Tuning a minibinder against an ASCH domain protein

The target, an ASCH domain-containing protein from Enterobacterales: MDSEIALFWLKIVQQHPELEGRIYHAEHFGTPGDLAQQLSELIVSGEKYATCGALDEYWHEGMTIPTAGYLTIVLDGHEKPVAAIETTQISLRRFRDVDAIFAAAEGEGDKSLAYWRQAHQAFFETSQLAIGKTFSEDMWLVCEHFRVLGVAETTTAPI

The starting binder, 65 residues long: DSFEERKKILKKKIKIVINKLESLGDNSPDKDEEVIEELLLELAKLQQALEQMEGKNEYKKSVRF

Predicted structure:
Amino acid sequence: MDSEIALFWLKIVQQHPELEGRIYHAEHFGTPGDLAQQLSELIVSGEKYATCGALDEYWHEGMTIPTAGYLTIVLDGHEKPVAAIETTQISLRRFRDVDAIFAAAEGEGDKSLAYWRQAHQAFFETSQLAIGKTFSEDMWLVCEHFRVLGVAETTTAPI
Amino acid sequence: DSFEERKKILKKKIKIVINKLESLGDNSPDKDEEVIEELLLELAKLQQALEQMEGKNEYKKSVRF
């Protein structure tokens, strides 16, 4: 954690003065590297405006569960701040109960529920093992919608 | 240590709310909707209080996809 993230947050507060003094949480989405990079790009583009995580993983890690008003600085695959987001609402859903509308809001792949289920099952299989559990379609997900407060300025963005 | 004990108390209260949220999954969503909303509001207040006591921004390991 370094001054680059703090400087980015100062720019966000300049645009949103009501956030001055608020606590933010800097993190990447997904796994480090390529996935975190891809998810950060989807957030910056506006294609991804929802996310989820496993309830028992939040608890096991001692992490704050995002609720309305939770502030995140999104890091890319190189741990650079690229966006600030605010959680606007949450719900609890079992993995099996995530629907096509929520899957599309996560914005990944072809935005289908089938793609969502394949990608998230693969992700959670690894993350559940890390806390001594196995993936289950009955696992609880903290599902969020969020809005983008601002994005980092890019000087070049070759694809 | 009184400061650390207050943090421990908040963490215990947060655990109680999370356990209640987990237990509601056996009921129909319509029946539980108001209770879930109340529990999520309580969770937000408890977590905000804990964050103010810790007083720092954090880089976190992600659990979000």

The binder has two helices and a C-terminal tail. Its helices lie against the target's L55, W59, I90, L92 and the loop from M63 to T67. Its tail runs along target residues Y24 to G30 and ends with F65 in a pocket lined by the target's L35, E108, A119, H120 and F123. All structures and effects described here come from a model's predictions, not from measurements. Each step makes substitutions in the binder and is compared with the best design so far.

Carrying E58Y+Y59L, the binder is predicted to bind about as well as the starting design, which stays. Y58 keeps the backbone hydrogen bond to target A26 and adds contact with target Y24 and H25, while L59 gives up target M1, L75 and E79. The gains and losses may cancel.

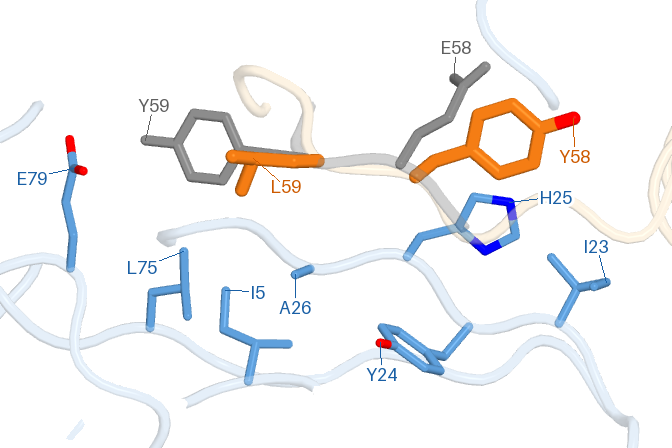
E58Y+Y59L near target Y24, H25, A26 and L75, with old side chains gray, new ones orange and target residues blue. Each close-up shows one of several predicted models, with close polar atoms joined by dashes; some don't hold up in repeat predictions, and the text doesn't count them.

Against the target, S23V+N57S makes for a better predicted binder, and both substitutions are kept. V23 has no steady target contact, and S57 holds the backbone of target Y24 just as asparagine did. Elsewhere, binder E37 gains a hydrogen bond to the backbone of target L92 and binder Q48 meets target Y70, so the benefit may be indirect.

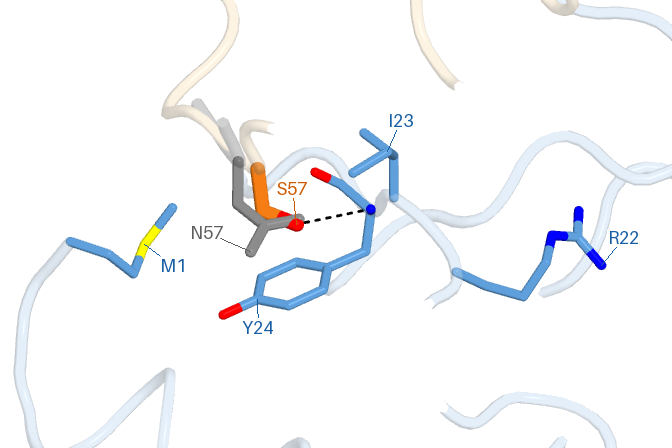
N57S beside target R22, I23 and Y24.

When L21Y+D30N+A44L is introduced, predicted binding is greatly weakened. Y21 adds contact with target L55, N30 stays off the interface, and L44 meets target I65 and T67 as alanine did. Binder E37, L41 and Q48 all lose contacts, suggesting that added bulk displaces the second helix.

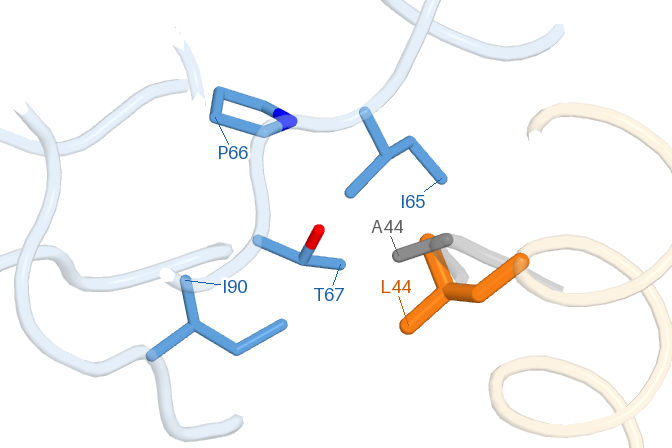
A44L near target I65, P66, T67 and I90.

Carrying A44G, the binder improves in predicted binding and becomes the best design so far. Glycine only grazes target I65 and T67, but binder L43 now reaches target I65, Q47 hydrogen bonds to the backbone of target M63, and Q48 to target T67. Removing a methyl group probably lets the helix settle closer to this loop.

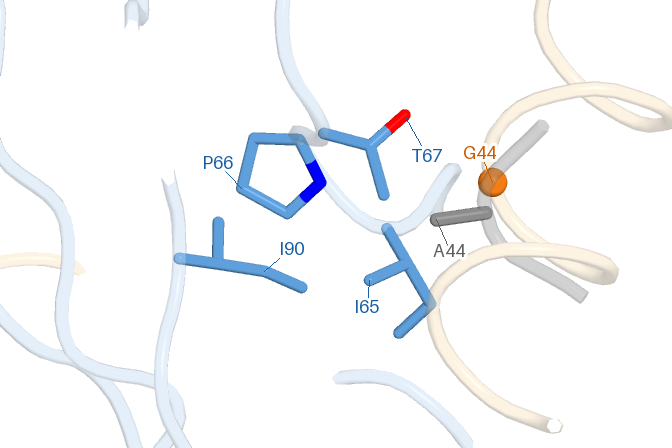
A44G near target I65, P66, T67 and I90.

Against the target, E58V+K60Q makes for a worse predicted binder. Both positions keep their backbone hydrogen bonds, and Q60 adds bonds to target E27 and Y70, so the contacts do not explain the decline. Losing lysine's positive charge near the acidic target E27 is one possibility.

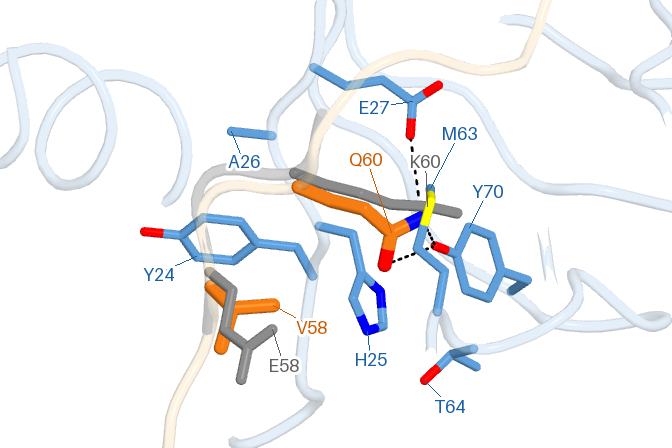
K60Q and E58V near target Y24, H25, A26, E27 and Y70.

When K31E+K45L+Y59L is introduced, modelled binding is weakened. Position 31 stays off the interface, position 45 still only brushes target T67, and L59 trades target L75 for A26. Removing lysines makes the binder more negative, which may suit this acidic target poorly.

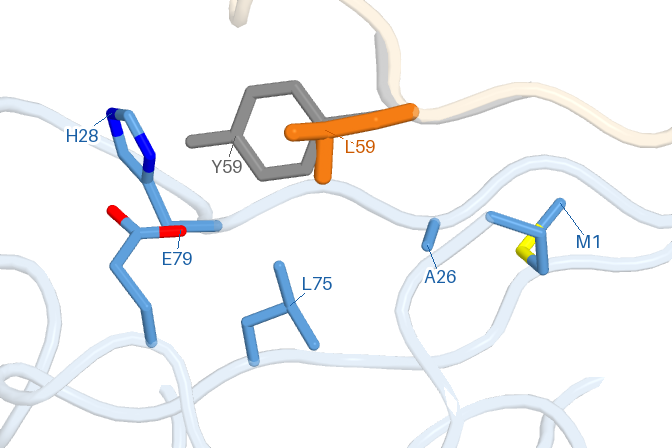
Y59L near target A26, H28, L75 and E79.

Carrying E33D+E37D+F65V, the binder is severely impaired in predicted binding. The shorter aspartates no longer reach target W140 and S91. V65 keeps its backbone hydrogen bonds and still touches target F123, but loses L35, L39, E108, A119 and H120. Valine seems too short to fill the pocket, though any of these shortenings could contribute.

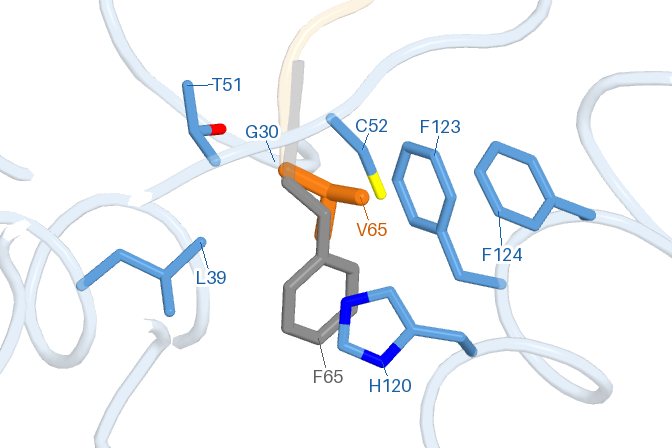
F65V among target L39, C52, H120, F123 and F124.

Against the target, Q48Y+K60H makes for a much worse predicted binder. H60 keeps lysine's contacts, while Y48 exchanges hydrogen bonds with target T67 for bonds to R22 and G69. Binder L40 and L43 lose target I65, and Q47 loses target M63, as though the ring levers the helix off the loop.

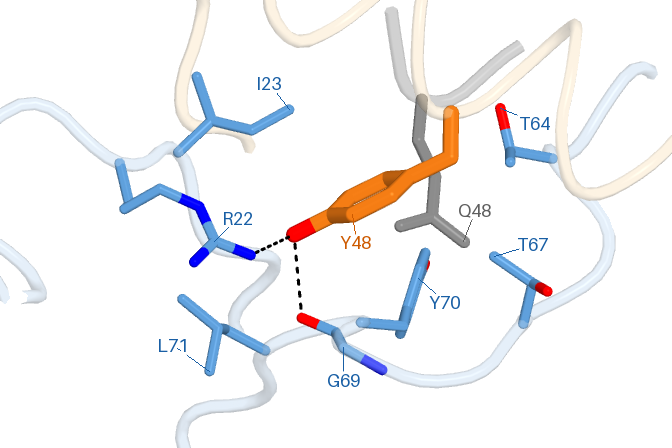
Q48Y near target R22, I23, T67, G69 and Y70.

When Q47L+S57M+V63M is introduced, predicted binding falls sharply. The complex cannot be modelled with confidence, so the new contacts are unknown. Leucine cannot make the side-chain hydrogen bonds that Q47 forms with the backbone of target M63 and I65, which makes it one suspect.

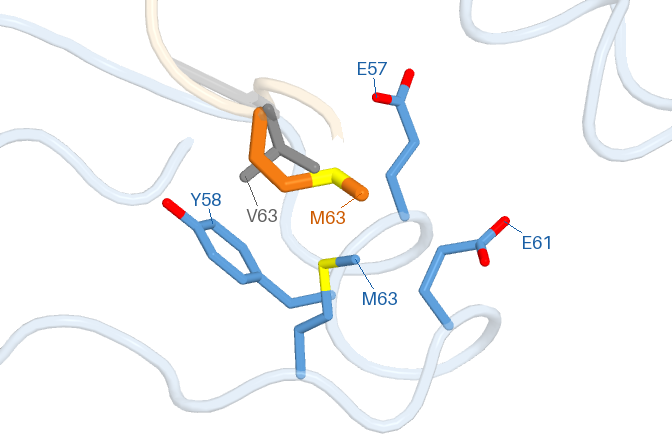
V63M near target E57, Y58, E61 and M63.

Carrying Q47S+Y59L, the binder is expected to bind far more weakly. S47 touches target T64 but loses glutamine's bonds to the loop backbone, and binder L40, L43 and Q48 lose contacts with that loop too. L59 again swaps target L75 for A26. Since Y59L was tolerated alongside E58Y, the short serine is the likelier cause.

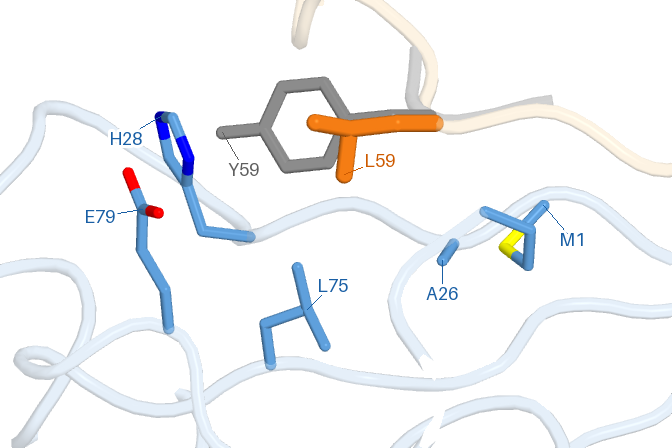
Y59L near target M1, A26, H28 and L75.

Against the target, L41H+Q47S makes for a far poorer predicted binder. H41 loses leucine's contacts with target T67 and I90, and S47 hardly reaches target T64. Nonpolar packing and hydrogen bonding go together here, so their costs cannot be separated.

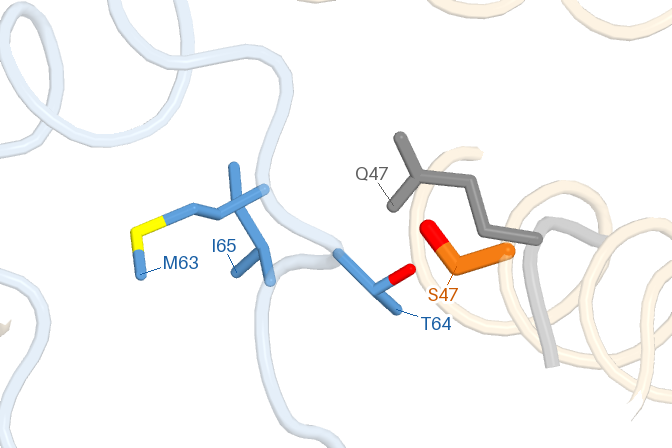
Q47S beside target M63, T64 and I65.

When L41M+E58K+F65R is introduced, predicted binding is essentially unchanged, and none of these is kept. M41 holds target I90 but loses T67, and K58 preserves the backbone pairing. R65 retains most of phenylalanine's pocket contacts and forms a salt bridge with target E108. Its long side chain appears able to stand in for the ring.

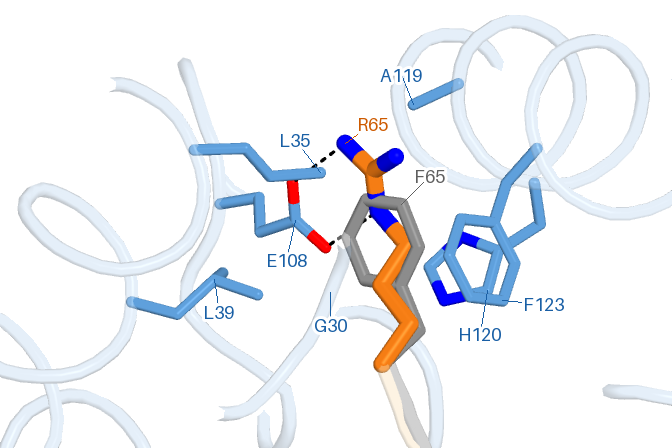
F65R among target L35, E108, A119, H120 and F123.

Carrying L41I+V63P+F65R, the binder improves in predicted binding, and all three substitutions carry forward. I41 touches both target T67 and I90, P63 rests against target Y58 and M63, and R65 again pairs with target E108. Binder S62 shifts from target H28 to E27. Proline may steady the tail in its bound shape, but no substitution can be credited alone.

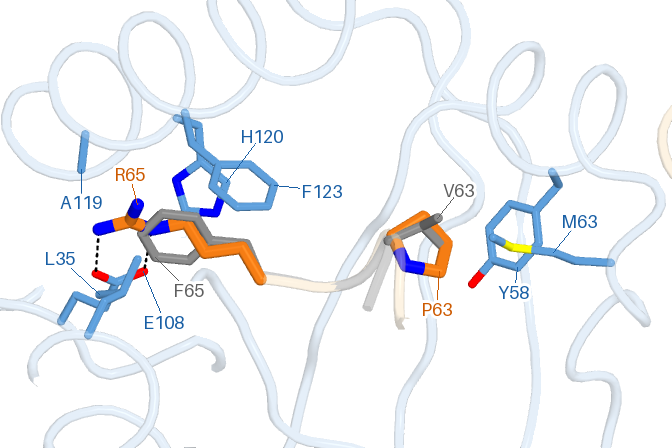
F65R and V63P near target Y58, M63, E108, H120 and F123.

Against the target, Q52F+E58V makes for a weaker predicted binder. Q52 hydrogen bonds to the backbone of target G21 and I23, whereas phenylalanine cannot and merely skims them. V58 maintains the backbone pairing, which points toward the lost glutamine, although E58V also featured in an earlier decline.

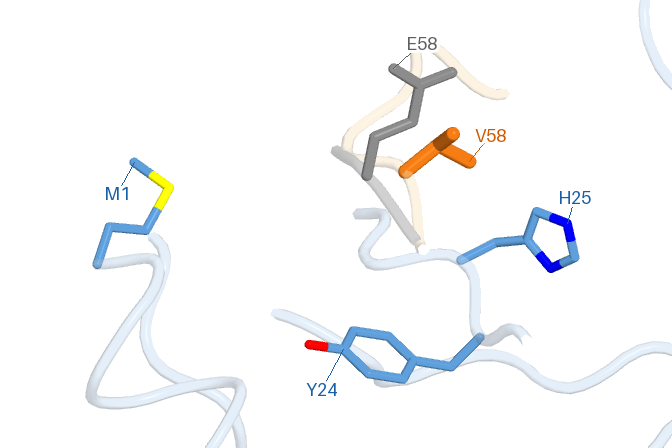
E58V near target M1, Y24 and H25.

When I36M+K45T is introduced, modelled binding stays about the same, and neither is kept. M36 retains target L92 and extends to W140, while T45 is as marginal to target T67 as lysine was. The extra nonpolar contact brings no evident gain.

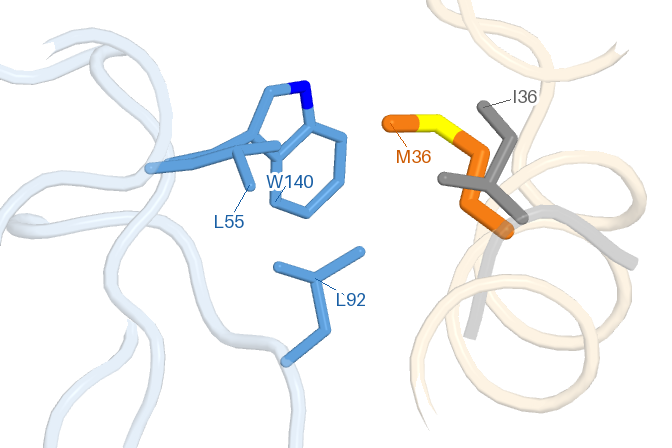
I36M near target L55, L92 and W140.

Carrying G25S+E37V+K60Q, the binder is impaired in predicted binding. S25 makes no steady contact. V37 still touches target L92 but loses the hydrogen bond to its backbone and the contact with target S91. Q60 again gains hydrogen bonds, including to target E27 and Y70, without the design benefiting overall.

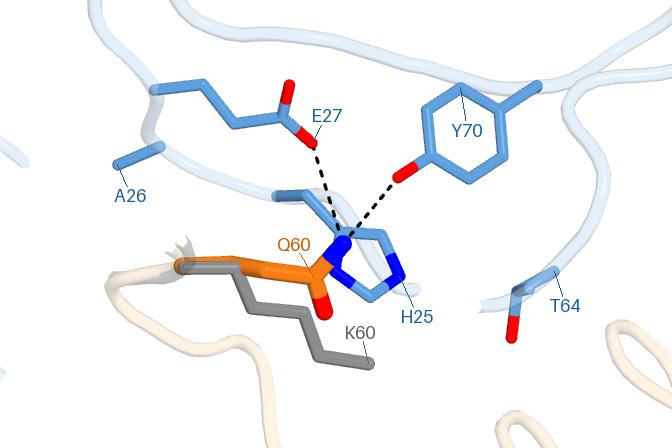
K60Q near target H25, A26, E27 and Y70.

Against the target, I41F makes for a much weaker predicted binder. Isoleucine sits against target T67 and I90, but phenylalanine loses I90 and scarcely touches T67. Binder E37 and Q48 also lose contacts. With this substitution isolated, the likely explanation is that a rigid ring fits poorly where aliphatic side chains are accepted.

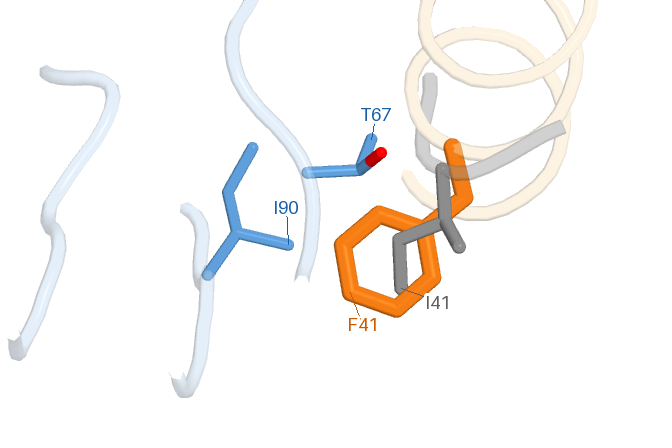
I41F beside target T67 and I90.

When I36M+Y59R is introduced, predicted binding is left essentially unchanged, so neither is kept. M36 again reaches target W140. R59 trades tyrosine's contacts with target H28 and L75 for salt bridges to D2 and E79, apparently an even exchange.

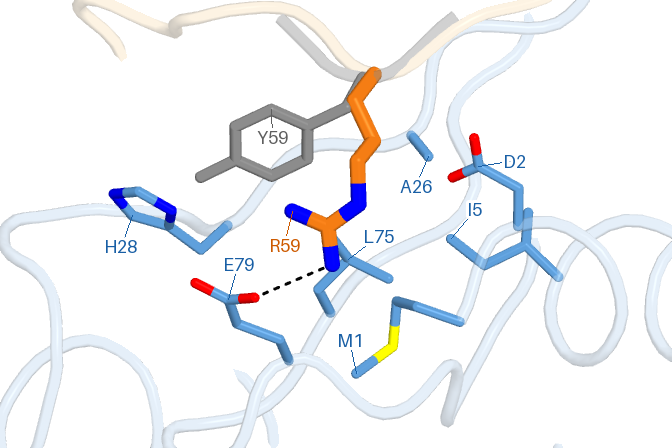
Y59R near target D2, I5, H28, L75 and E79.

The best design overall carries S23V+L41I+A44G+N57S+V63P+F65R. It has a confidently modelled interface and is predicted to bind far better than the starting design.

Its sequence: DSFEERKKILKKKIKIVINKLEVLGDNSPDKDEEVIEELLIELGKLQQALEQMEGKSEYKKSPRR

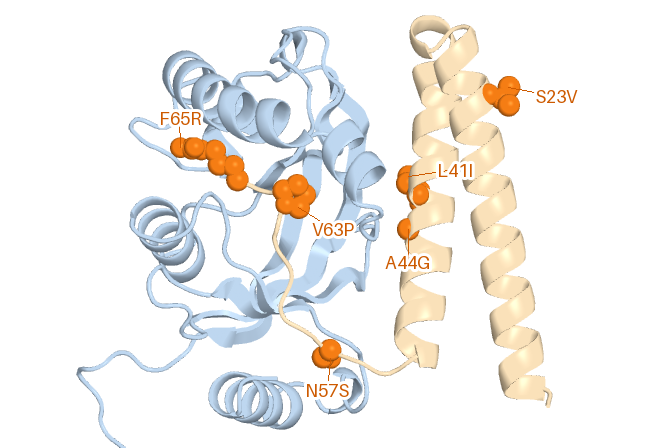
The final complex, with the target pale blue, the binder pale orange and side chains that differ from the start as orange spheres.

For this target, the predictions favor a second helix seated close against the M63 to T67 loop. That means glycine at binder position 44, a medium-sized aliphatic side chain such as isoleucine at 41, and leucines at 40 and 43 against target I65. They also favor polar side chains long enough to reach the target's backbone: glutamine at 47, 48 and 52, and glutamate at 37. Support is most direct for 41 and 44, since the other substitutions were only tried in combination.

In the tail, the predictions favor keeping the backbone pairing with target A26, lysine at 60, and R64 with its salt bridges to target E27 and E144, though R64 was never varied. Proline suits 63, and 65 appears to need a large side chain, either phenylalanine or an arginine that can pair with target E108. Positions 58 and 59 look more permissive. The changes to avoid are rings at 41 or 48, bulk at 44, shortening 37, 47 or 65, and replacing the helix's hydrogen-bonding glutamines with nonpolar residues.